# Interface substitutions in a nanobody designed against a Magnetospirillum STAS domain

## The starting design and its site

The starting design was a 120-residue nanobody (VHH), modelled with all three CDR loops against a helical surface of a STAS domain-containing protein from Magnetospirillum. Every structure and binding outcome described here was predicted by computation, and none was measured.

Target sequence: MQYKVQNDGNIALVVLEGQLDFSANDTFEKLLDTLKSSKPAKLVFDLSGLTTIDSVGLGLLYIASEDLQGVPVVLRNPQGYVARLLDLTDASKMFQIERM

Starting nanobody: QVQLQESGGGLVQPGGSLRLSCAASGSFFLVFRTGWYRQTPGNQRELVATISINGLTRYADSLKGRFTISRENAENTVYLQMNSLKPEDTAIYYCKYQGLDENLIFHRYWGQGTQVTVSS

Structure prediction before any mutation:
């Protein structure tokens, strides 16, 4: 999993690429440390480059929401299998999902 | 439902050691993060240590080198080894589990806390 953080004022835009799964845990936890330090008013994960997500990856997104308590978390442009998994797990009850 | 039970607290002299345990009953599908927090009267709970699903540990900077978090997966138990204890370590210590159930619903659980008192 690779990522790029693009801050736009108090909005943190995180572009994710590759696989959000068990192997991404350490990288994602370090990303969260960075995001907690910047104290954004809104967090956006751009999922357009994300090819796979599993139950561990879904859990990491929940952990982000908990670590940044009070900060809206938006999942933007999930594709293919990732979009399907988010739909099947009712992720829209926990996150705001934005599409094209 | 998951229940957490802390143990191993008590009264100890400065320079002493304690080992805290937090046993989880019930089941998670996946445990992402387990940790220890502590609280003194009139203050918010502060992080002591966490251990991630991959075993990555994190510690509060002021406690680094004196405390060690570890996990025994077969026993659903997390430990906090506390060495070189100081009076300022006096607090109620809580464990926290974060995970998914079999329906992929996220849960966070806190233990009831165990008192650690370090006094001369």
């Amino acid at each position: 999993m690779q990522y790029k953080v693009q801050n736009d004022g108090n909005i943190a835009l995180v572009v994710l690429e590759g696989q959000l799964d068990f192997s991404a845990n350490d990288t994602f936890e370090k990303l969260l440390d960075t995001l907690k330090s910047s104290k954004p008013a809104k967090l956006v994960f751009d999922l357009s480059g994300l090819t796979t997500i599993d139950s561990v990856g879904l859990g990491l997104l929940y952990i982000a929401s908990e670590d940044l308590q009070g900060v809206p978390v938006v999942l933007r442009n999930p594709q293919g299998y990732v979009a399907r998994l988010l739909d099947l797990t009712d992720a829209s009850k926990m996150f705001q999902i934005e599409r094209m | 439902q998951v229940q957490l039970q802390e143990s191993g607290g008590g009264l100890v002299q400065p320079g002493g050691s304690l080992r805290l345990s937090c046993a989880a009953s019930g089941s998670f599908f996946l445990v992402f993060r387990t940790g220890w927090y502590r609280q003194t009267p009139g203050n918010q709970r502060e992080l002591v240590a966490t251990i991630s699903i991959n075993g990555l540990t994190r510690y509060a900077d002021s406690l680094k080198g004196r405390f060690t978090i570890s996990r025994e997966n077969a026993e659903n138990t997390v430990y906090l080894q506390m060495n070189s204890l100081k009076p300022e370590d006096t607090a109620i210590y809580y464990c926290k589990y974060q995970g998914l159930d079999e329906n992929l619903i996220f849960h966070r659980y806190w233990g009831q806390g165990t008192q650690v008192t370090v006094s001369s």

Residues are numbered sequentially along each chain, without an antibody numbering scheme, and all substitutions are in the nanobody.

In CDR1, Leu30 and Phe32 together covered target Ser55, Val56, Gly59 and Ile63, while Arg33 formed salt bridges with target Glu29 and Asp67. CDR2 lay along target Phe22, Asn25, Asp26, Glu29 and Asp33, and CDR3 met target Tyr62, Ile63 and Glu66. Each variant was made from and compared with the reference, meaning the best design up to that point.

## CDR2, Arg33 and the acidic surface

The first variant was p.Ser52Ile + p.Lys96Glu. Ser52 in CDR2 had hydrogen-bonded to target Asn25, and Lys96 in CDR3 had grazed target Glu66. The variant ranked worse and could not be placed reliably on the target. Either the loss of a hydroxyl or a new negative charge near Glu66 may have been responsible.

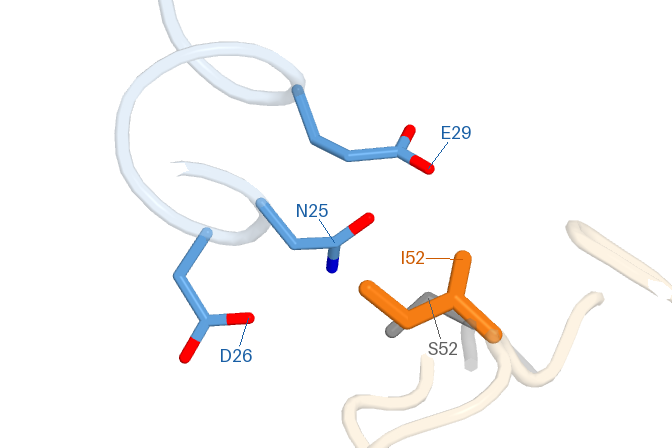
p.Ser52Ile overlaid on the reference pose near target Asn25, Asp26 and Glu29, with the old side chain gray, the new one orange and target residues blue. The close-ups each come from a single predicted structure, whose polar contacts are dashed; the text goes by what most predictions agree on, which may be fewer bonds.

In CDR2, p.Leu56Ser replaced a leucine that rested against target Asp26. Predicted affinity increased, and this variant became the reference. Ser56 hydrogen-bonded to Asp26 and binder Ser52 gained a hydrogen bond to target Glu29, although binder Phe32 lost contact with target Ile63. A polar side chain probably suited the neighboring carboxylate better than a hydrophobic one.

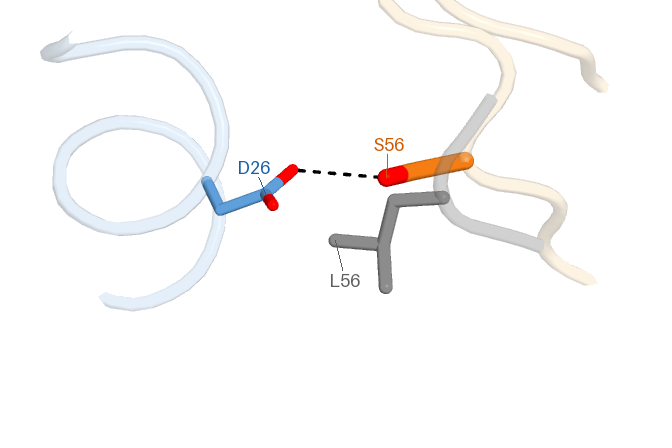
p.Leu56Ser beside target Asp26.

The CDR1 substitution p.Arg33Met exchanged an arginine that bridged target Glu29 and Asp67 and leaned on Ile63. The variant scored far below the reference, and no dependable pose emerged. Methionine is long but uncharged, so it probably left the two target carboxylates without a partner.

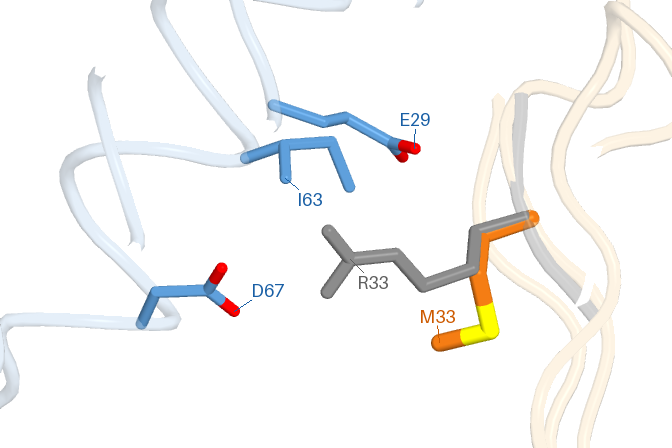
p.Arg33Met overlaid on the reference pose, with target Glu29, Ile63 and Asp67.

## CDR3 and CDR1 around target Tyr62

Phe106 in CDR3, which lay against target Tyr62, Ile63 and Glu66, was changed by p.Phe106His. Predicted binding was essentially unchanged, and the reference was retained. His106 kept only the Tyr62 contact. Binder Phe32 traded target Ser55 and Val56 for Ile63, which binder Gln98 no longer touched. A smaller aromatic ring against Tyr62 appeared to be sufficient.

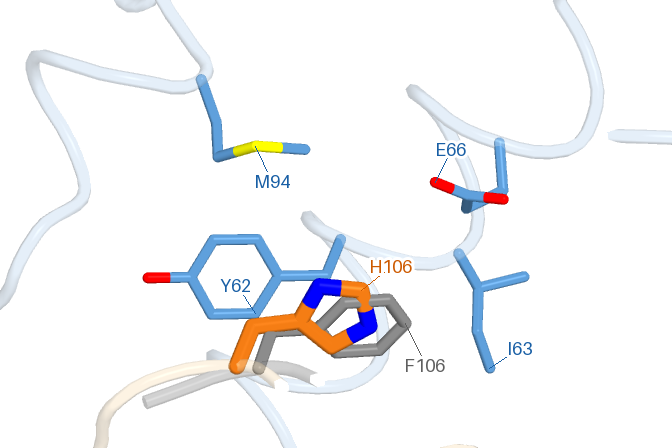
p.Phe106His with target Tyr62, Ile63, Glu66 and Met94.

The pair p.Lys96Tyr + p.Leu100Ser altered two CDR3 residues: a lysine now salt-bridged to target Glu66 and a leucine touching target Ser55 and Tyr62. This variant was expected to be a weaker binder. Neither new residue held a steady target contact, binder Gln98 lost target Ile63 and Glu66, and binder Phe106 exchanged target Ile63 for Leu58 and Gly59. Lost charge pairing and lost packing were both plausible causes.

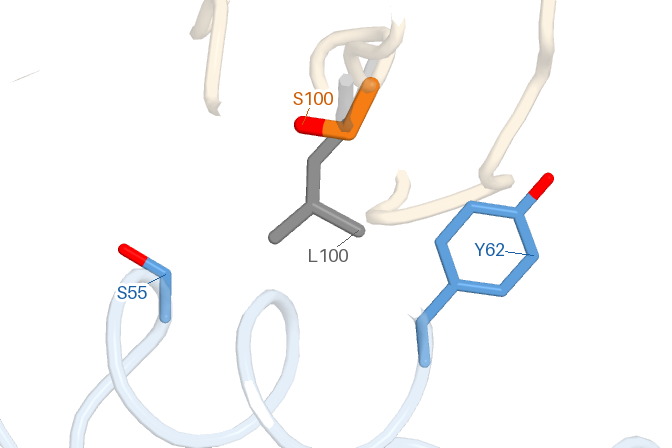
p.Leu100Ser near target Ser55 and Tyr62.

With p.Phe32Tyr, a hydroxyl was added to the CDR1 ring covering target Ser55, Val56 and Gly59. The variant ranked about level with the reference and was not adopted. Tyr32 preserved that packing and hydrogen-bonded to the backbone of Ser55 and Gly59. Those bonds may only have repaid the cost of removing water from the hydroxyl.

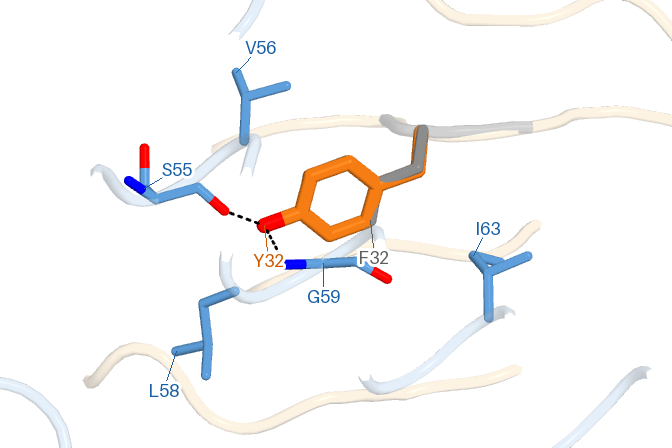
p.Phe32Tyr with target Ser55, Val56, Leu58, Gly59 and Ile63.

In CDR3, p.Ile105Phe enlarged a side chain that touched target Asp90. Predicted affinity stayed about the same, leaving the reference in place. Phe105 met the same aspartate, which presumably offered little nonpolar surface for a larger ring to cover.

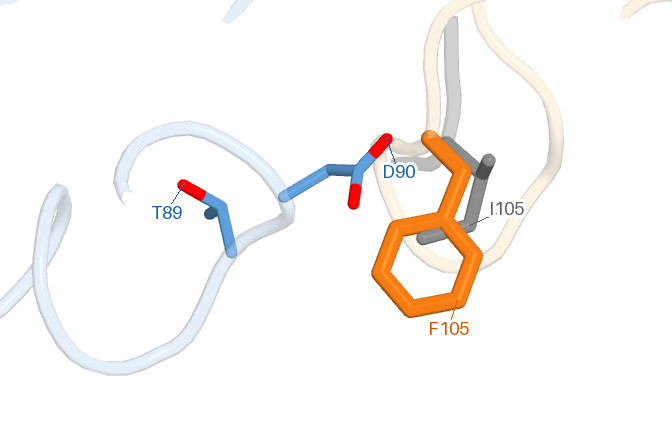
p.Ile105Phe beside target Thr89 and Asp90.

## The CDR2 turn and the other loops

The variant p.Asn54Tyr + p.Leu104Val spanned two loops. Asn54 in CDR2 had fitted against target Phe22 and Asn25, with hydrogen bonds to Asn25 and Asp26, while Leu104 in CDR3 had touched target Thr89. Predicted binding was greatly reduced, and the nanobody's placement became uncertain. A bulky ring could have disrupted the asparagine's polar network, but an effect of the shorter valine could not be excluded.

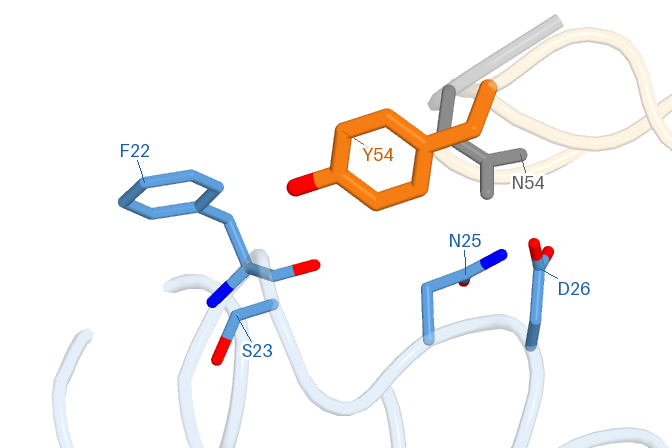
p.Asn54Tyr among target Phe22, Ser23, Asn25 and Asp26.

Next, p.Ser56Lys + p.Phe106His replaced the serine bonded to target Asp26 and the ring on target Tyr62, Ile63 and Glu66. The pair scored close to the reference and was not carried forward. Lys56 only brushed target Asp26, Glu29 and Lys30, and His106 retained Tyr62. Target Glu29 switched its salt bridge from binder Arg33 to binder Arg58, which also bonded to its backbone. Since the serine's hydrogen bond was dispensable here, its earlier benefit may have come largely from removing leucine.

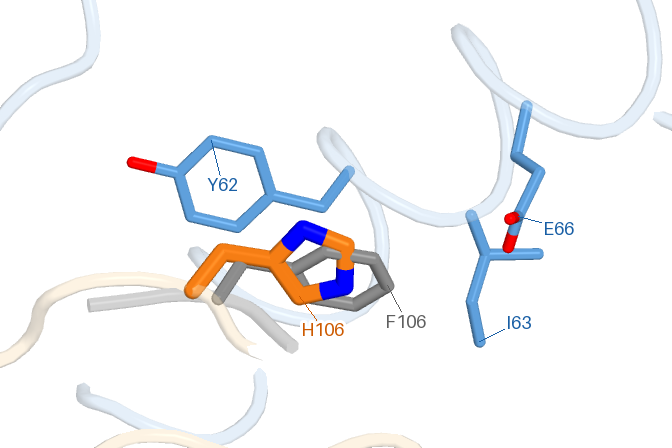
p.Phe106His against target Tyr62, Ile63 and Glu66.

In p.Arg33Glu + p.Ser56Pro, the residues replaced were the arginine contacting target Glu29, Ile63 and Asp67 and the serine bonded to target Asp26. The variant ranked far worse, without a reliable pose. Repulsion between Glu33 and the target's carboxylates was a likely cause, although proline might also have distorted CDR2.

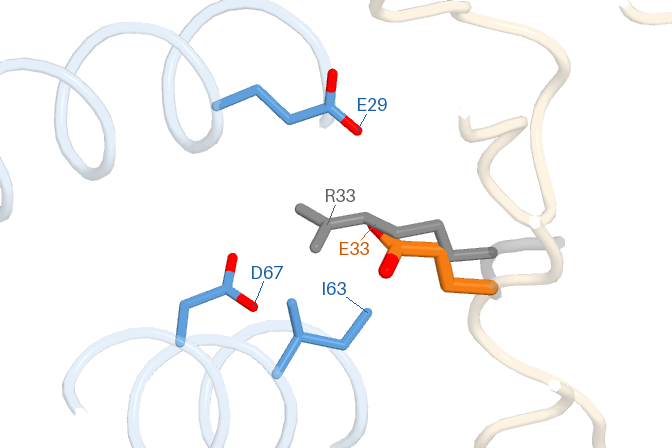
p.Arg33Glu with target Glu29, Ile63 and Asp67.

## Along the target helix from Ser55 to Asp67

The substitution p.Phe106Glu put a carboxylate where the ring had met target Tyr62, Ile63 and Glu66. Predicted affinity decreased sharply. The complex could not be modelled with confidence, plausibly because aromatic packing was lost and a like charge was brought close to Glu66.

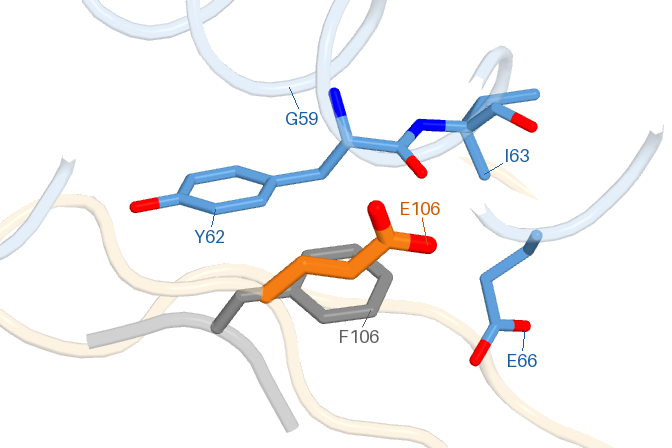
p.Phe106Glu overlaid on the reference pose, with target Gly59, Tyr62, Ile63 and Glu66.

With p.Arg33Lys, another cation took the position that bridged target Glu29 and Asp67 and touched Ile63. This variant scored below the reference. Lys33 maintained the Glu29 salt bridge and the Ile63 contact but did not pair with Asp67. Charge alone therefore seemed insufficient, and arginine's broader guanidinium group was probably better able to reach Asp67.

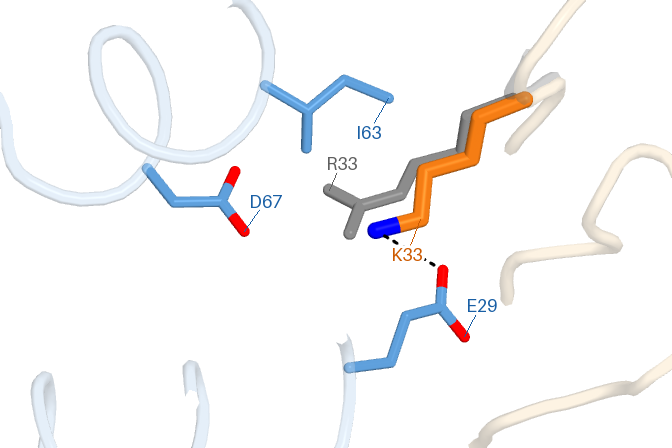
p.Arg33Lys near target Glu29, Ile63 and Asp67.

Leu30 in CDR1 rested on target Ser55 and Val56 before p.Leu30Arg. No appreciable change in predicted binding followed, and the reference stood. Arg30 hydrogen-bonded to Ser55, and binder Phe32 regained target Ile63. These contacts may have offset the loss of leucine's packing.

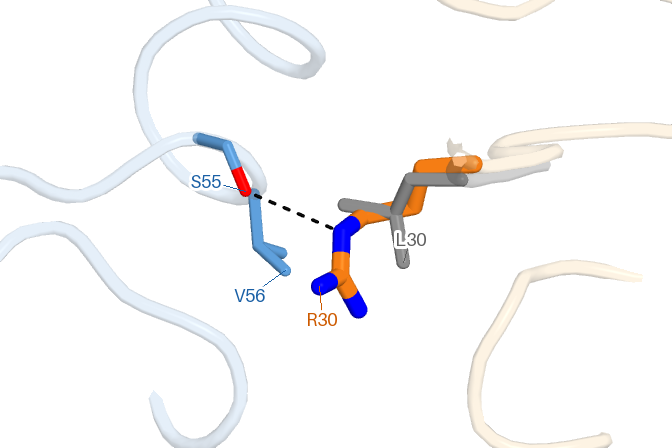
p.Leu30Arg beside target Ser55 and Val56.

The variant p.Phe106Ile placed a branched aliphatic side chain where phenylalanine had contacted target Tyr62, Ile63 and Glu66. It was expected to be a much weaker binder and yielded no trustworthy pose. Given that histidine had been tolerated, a flat ring appeared to matter more here than hydrophobicity.

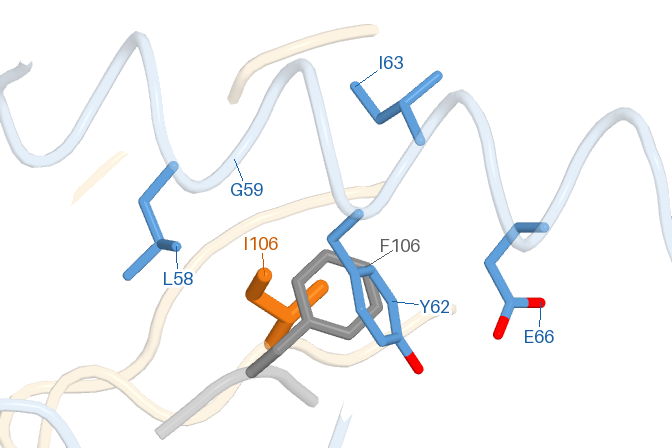
p.Phe106Ile with target Leu58, Gly59, Tyr62, Ile63 and Glu66.

Together, p.Leu30Trp + p.Ile105Lys replaced the leucine on target Ser55 and Val56 and the isoleucine on target Asp90. The variant ranked about the same, so neither substitution was kept. Trp30 touched only Ser55, and Lys105 had no persistent target partner. Both positions seemed to tolerate widely differing side chains.

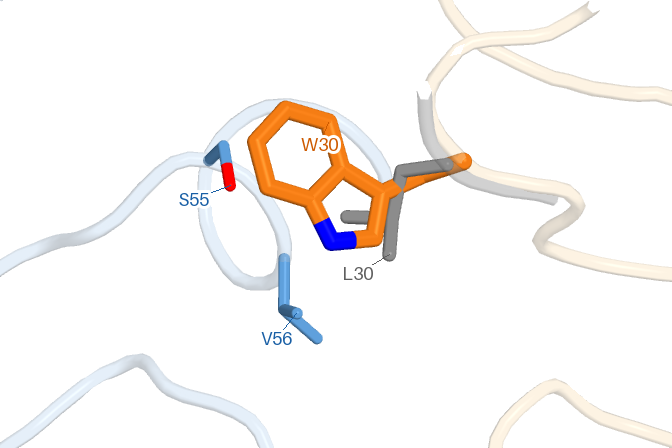
p.Leu30Trp near target Ser55 and Val56.

In p.Ile53Val + p.Phe106Tyr, the CDR2 residue touching target Phe22 was shortened, and the ring on target Tyr62, Ile63 and Glu66 received a hydroxyl. Predicted binding was improved, and both substitutions entered the reference. Val53 contacted target Phe22 and Val56, while Tyr106 lay against Tyr62 and Glu66 and hydrogen-bonded to the latter. Binder Phe32 moved from target Ser55 and Val56 to Ile63, and binder Arg33 lost its bridge to target Glu29. The gain could have come from the valine's fit, the new hydrogen bond or both.

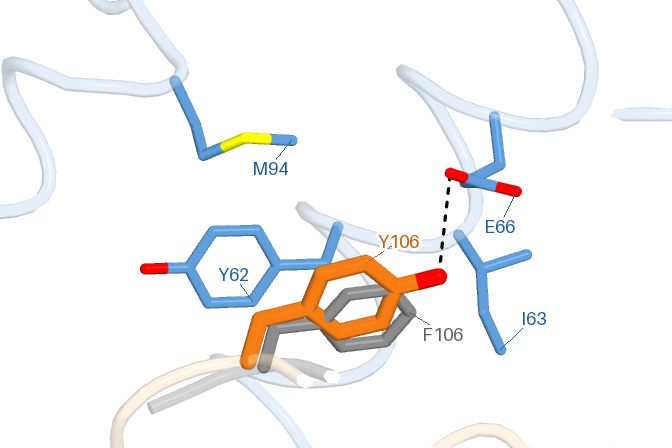
p.Phe106Tyr with target Tyr62, Ile63, Glu66 and Met94.

That tyrosine, in contact with target Tyr62 and bonded to Glu66, was then exchanged in p.Tyr106Lys. A large decrease in predicted affinity resulted, and the binding pose was unresolved. Although lysine could in principle pair with Glu66, its flexible chain apparently could not stand in for a ring.

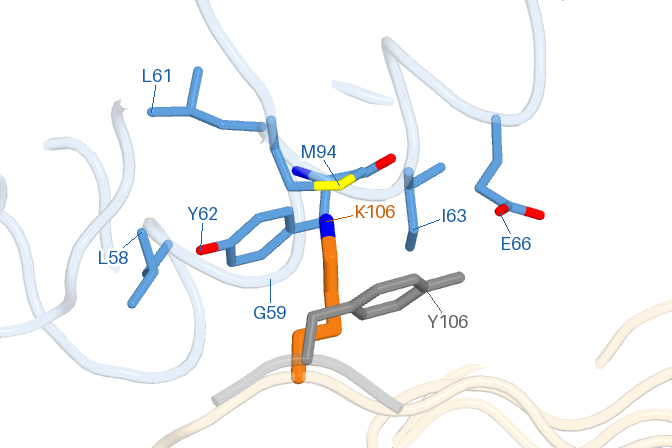
p.Tyr106Lys overlaid on the reference pose, with target residues including Tyr62, Ile63 and Glu66.

In CDR1, p.Phe32Leu replaced the ring that now sat on target Gly59 and Ile63. The variant scored above the reference and succeeded it. Leu32 touched the same two residues, and binder Leu100 lost contact with target Tyr62, so the contacts did not explain the gain. A smaller side chain may simply have fitted the helix more easily.

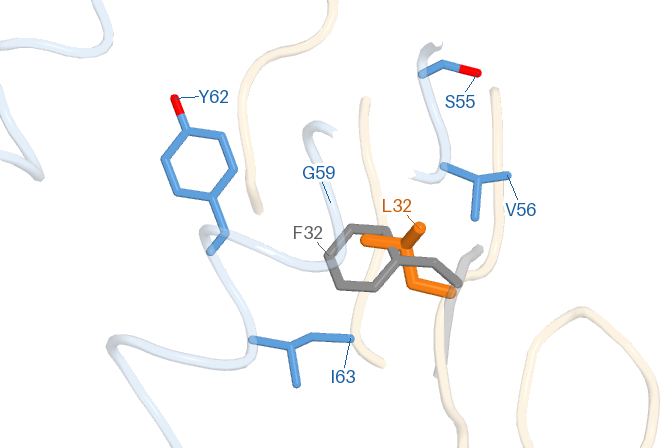
p.Phe32Leu with target Ser55, Val56, Gly59, Tyr62 and Ile63.

The pair p.Lys96Arg + p.Tyr106Phe changed two partners of target Glu66: the salt-bridged lysine and the hydrogen-bonded tyrosine, which also touched target Tyr62. Predicted binding was about the same, and the reference was kept. Arg96 scarcely reached Glu66, while Phe106 lay against target Tyr62, Ile63 and Glu66. Broader packing may have compensated for the lost polar contacts, and the tyrosine hydroxyl did not appear essential.

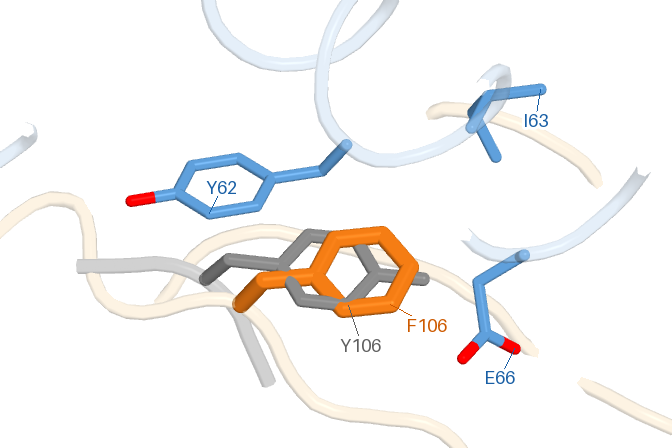
p.Tyr106Phe against target Tyr62, Ile63 and Glu66.

## The interface as a whole

The best design carried p.Phe32Leu + p.Ile53Val + p.Leu56Ser + p.Phe106Tyr. It ranked far better than the starting design, and its interface was predicted with confidence.

Final nanobody: QVQLQESGGGLVQPGGSLRLSCAASGSFFLVLRTGWYRQTPGNQRELVATISVNGSTRYADSLKGRFTISRENAENTVYLQMNSLKPEDTAIYYCKYQGLDENLIYHRYWGQGTQVTVSS

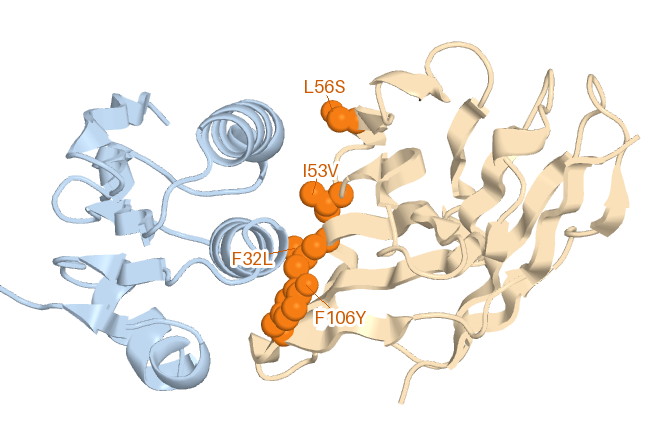
The final complex, with the target pale blue, the nanobody pale orange and side chains that differ from the start as orange spheres.

The predictions favored a binder that paired with the target's acidic residues while packing against the helix carrying Tyr62. The clearest preferences were at binder position 33, for an arginine reaching target Asp67, and at position 106, for an aromatic ring against target Tyr62. Tyrosine, phenylalanine and histidine all served as that ring.

Elsewhere on the binder, the models favored leucine at 32 over target Gly59 and Ile63, and a polar residue such as serine at 56 beside target Asp26. Valine at 53 was favored only as part of a pair. Binder Ser52, Asn54 and Arg58 supplied polar partners for target Asn25, Asp26, Glu29 and Asp33, while binder Lys96, Gln98 and Arg108 surrounded target Glu66, although their individual contributions were not isolated. Binder positions 30 and 105 accepted varied side chains without predicted benefit.

The predictions argued against replacing binder Arg33, even with lysine, and against nonaromatic residues at 106. On the weaker evidence of paired substitutions, they also discouraged bulky residues at 52 and 54, loss of the positive charge at 96, smaller side chains at 100 and 104, and proline at 56.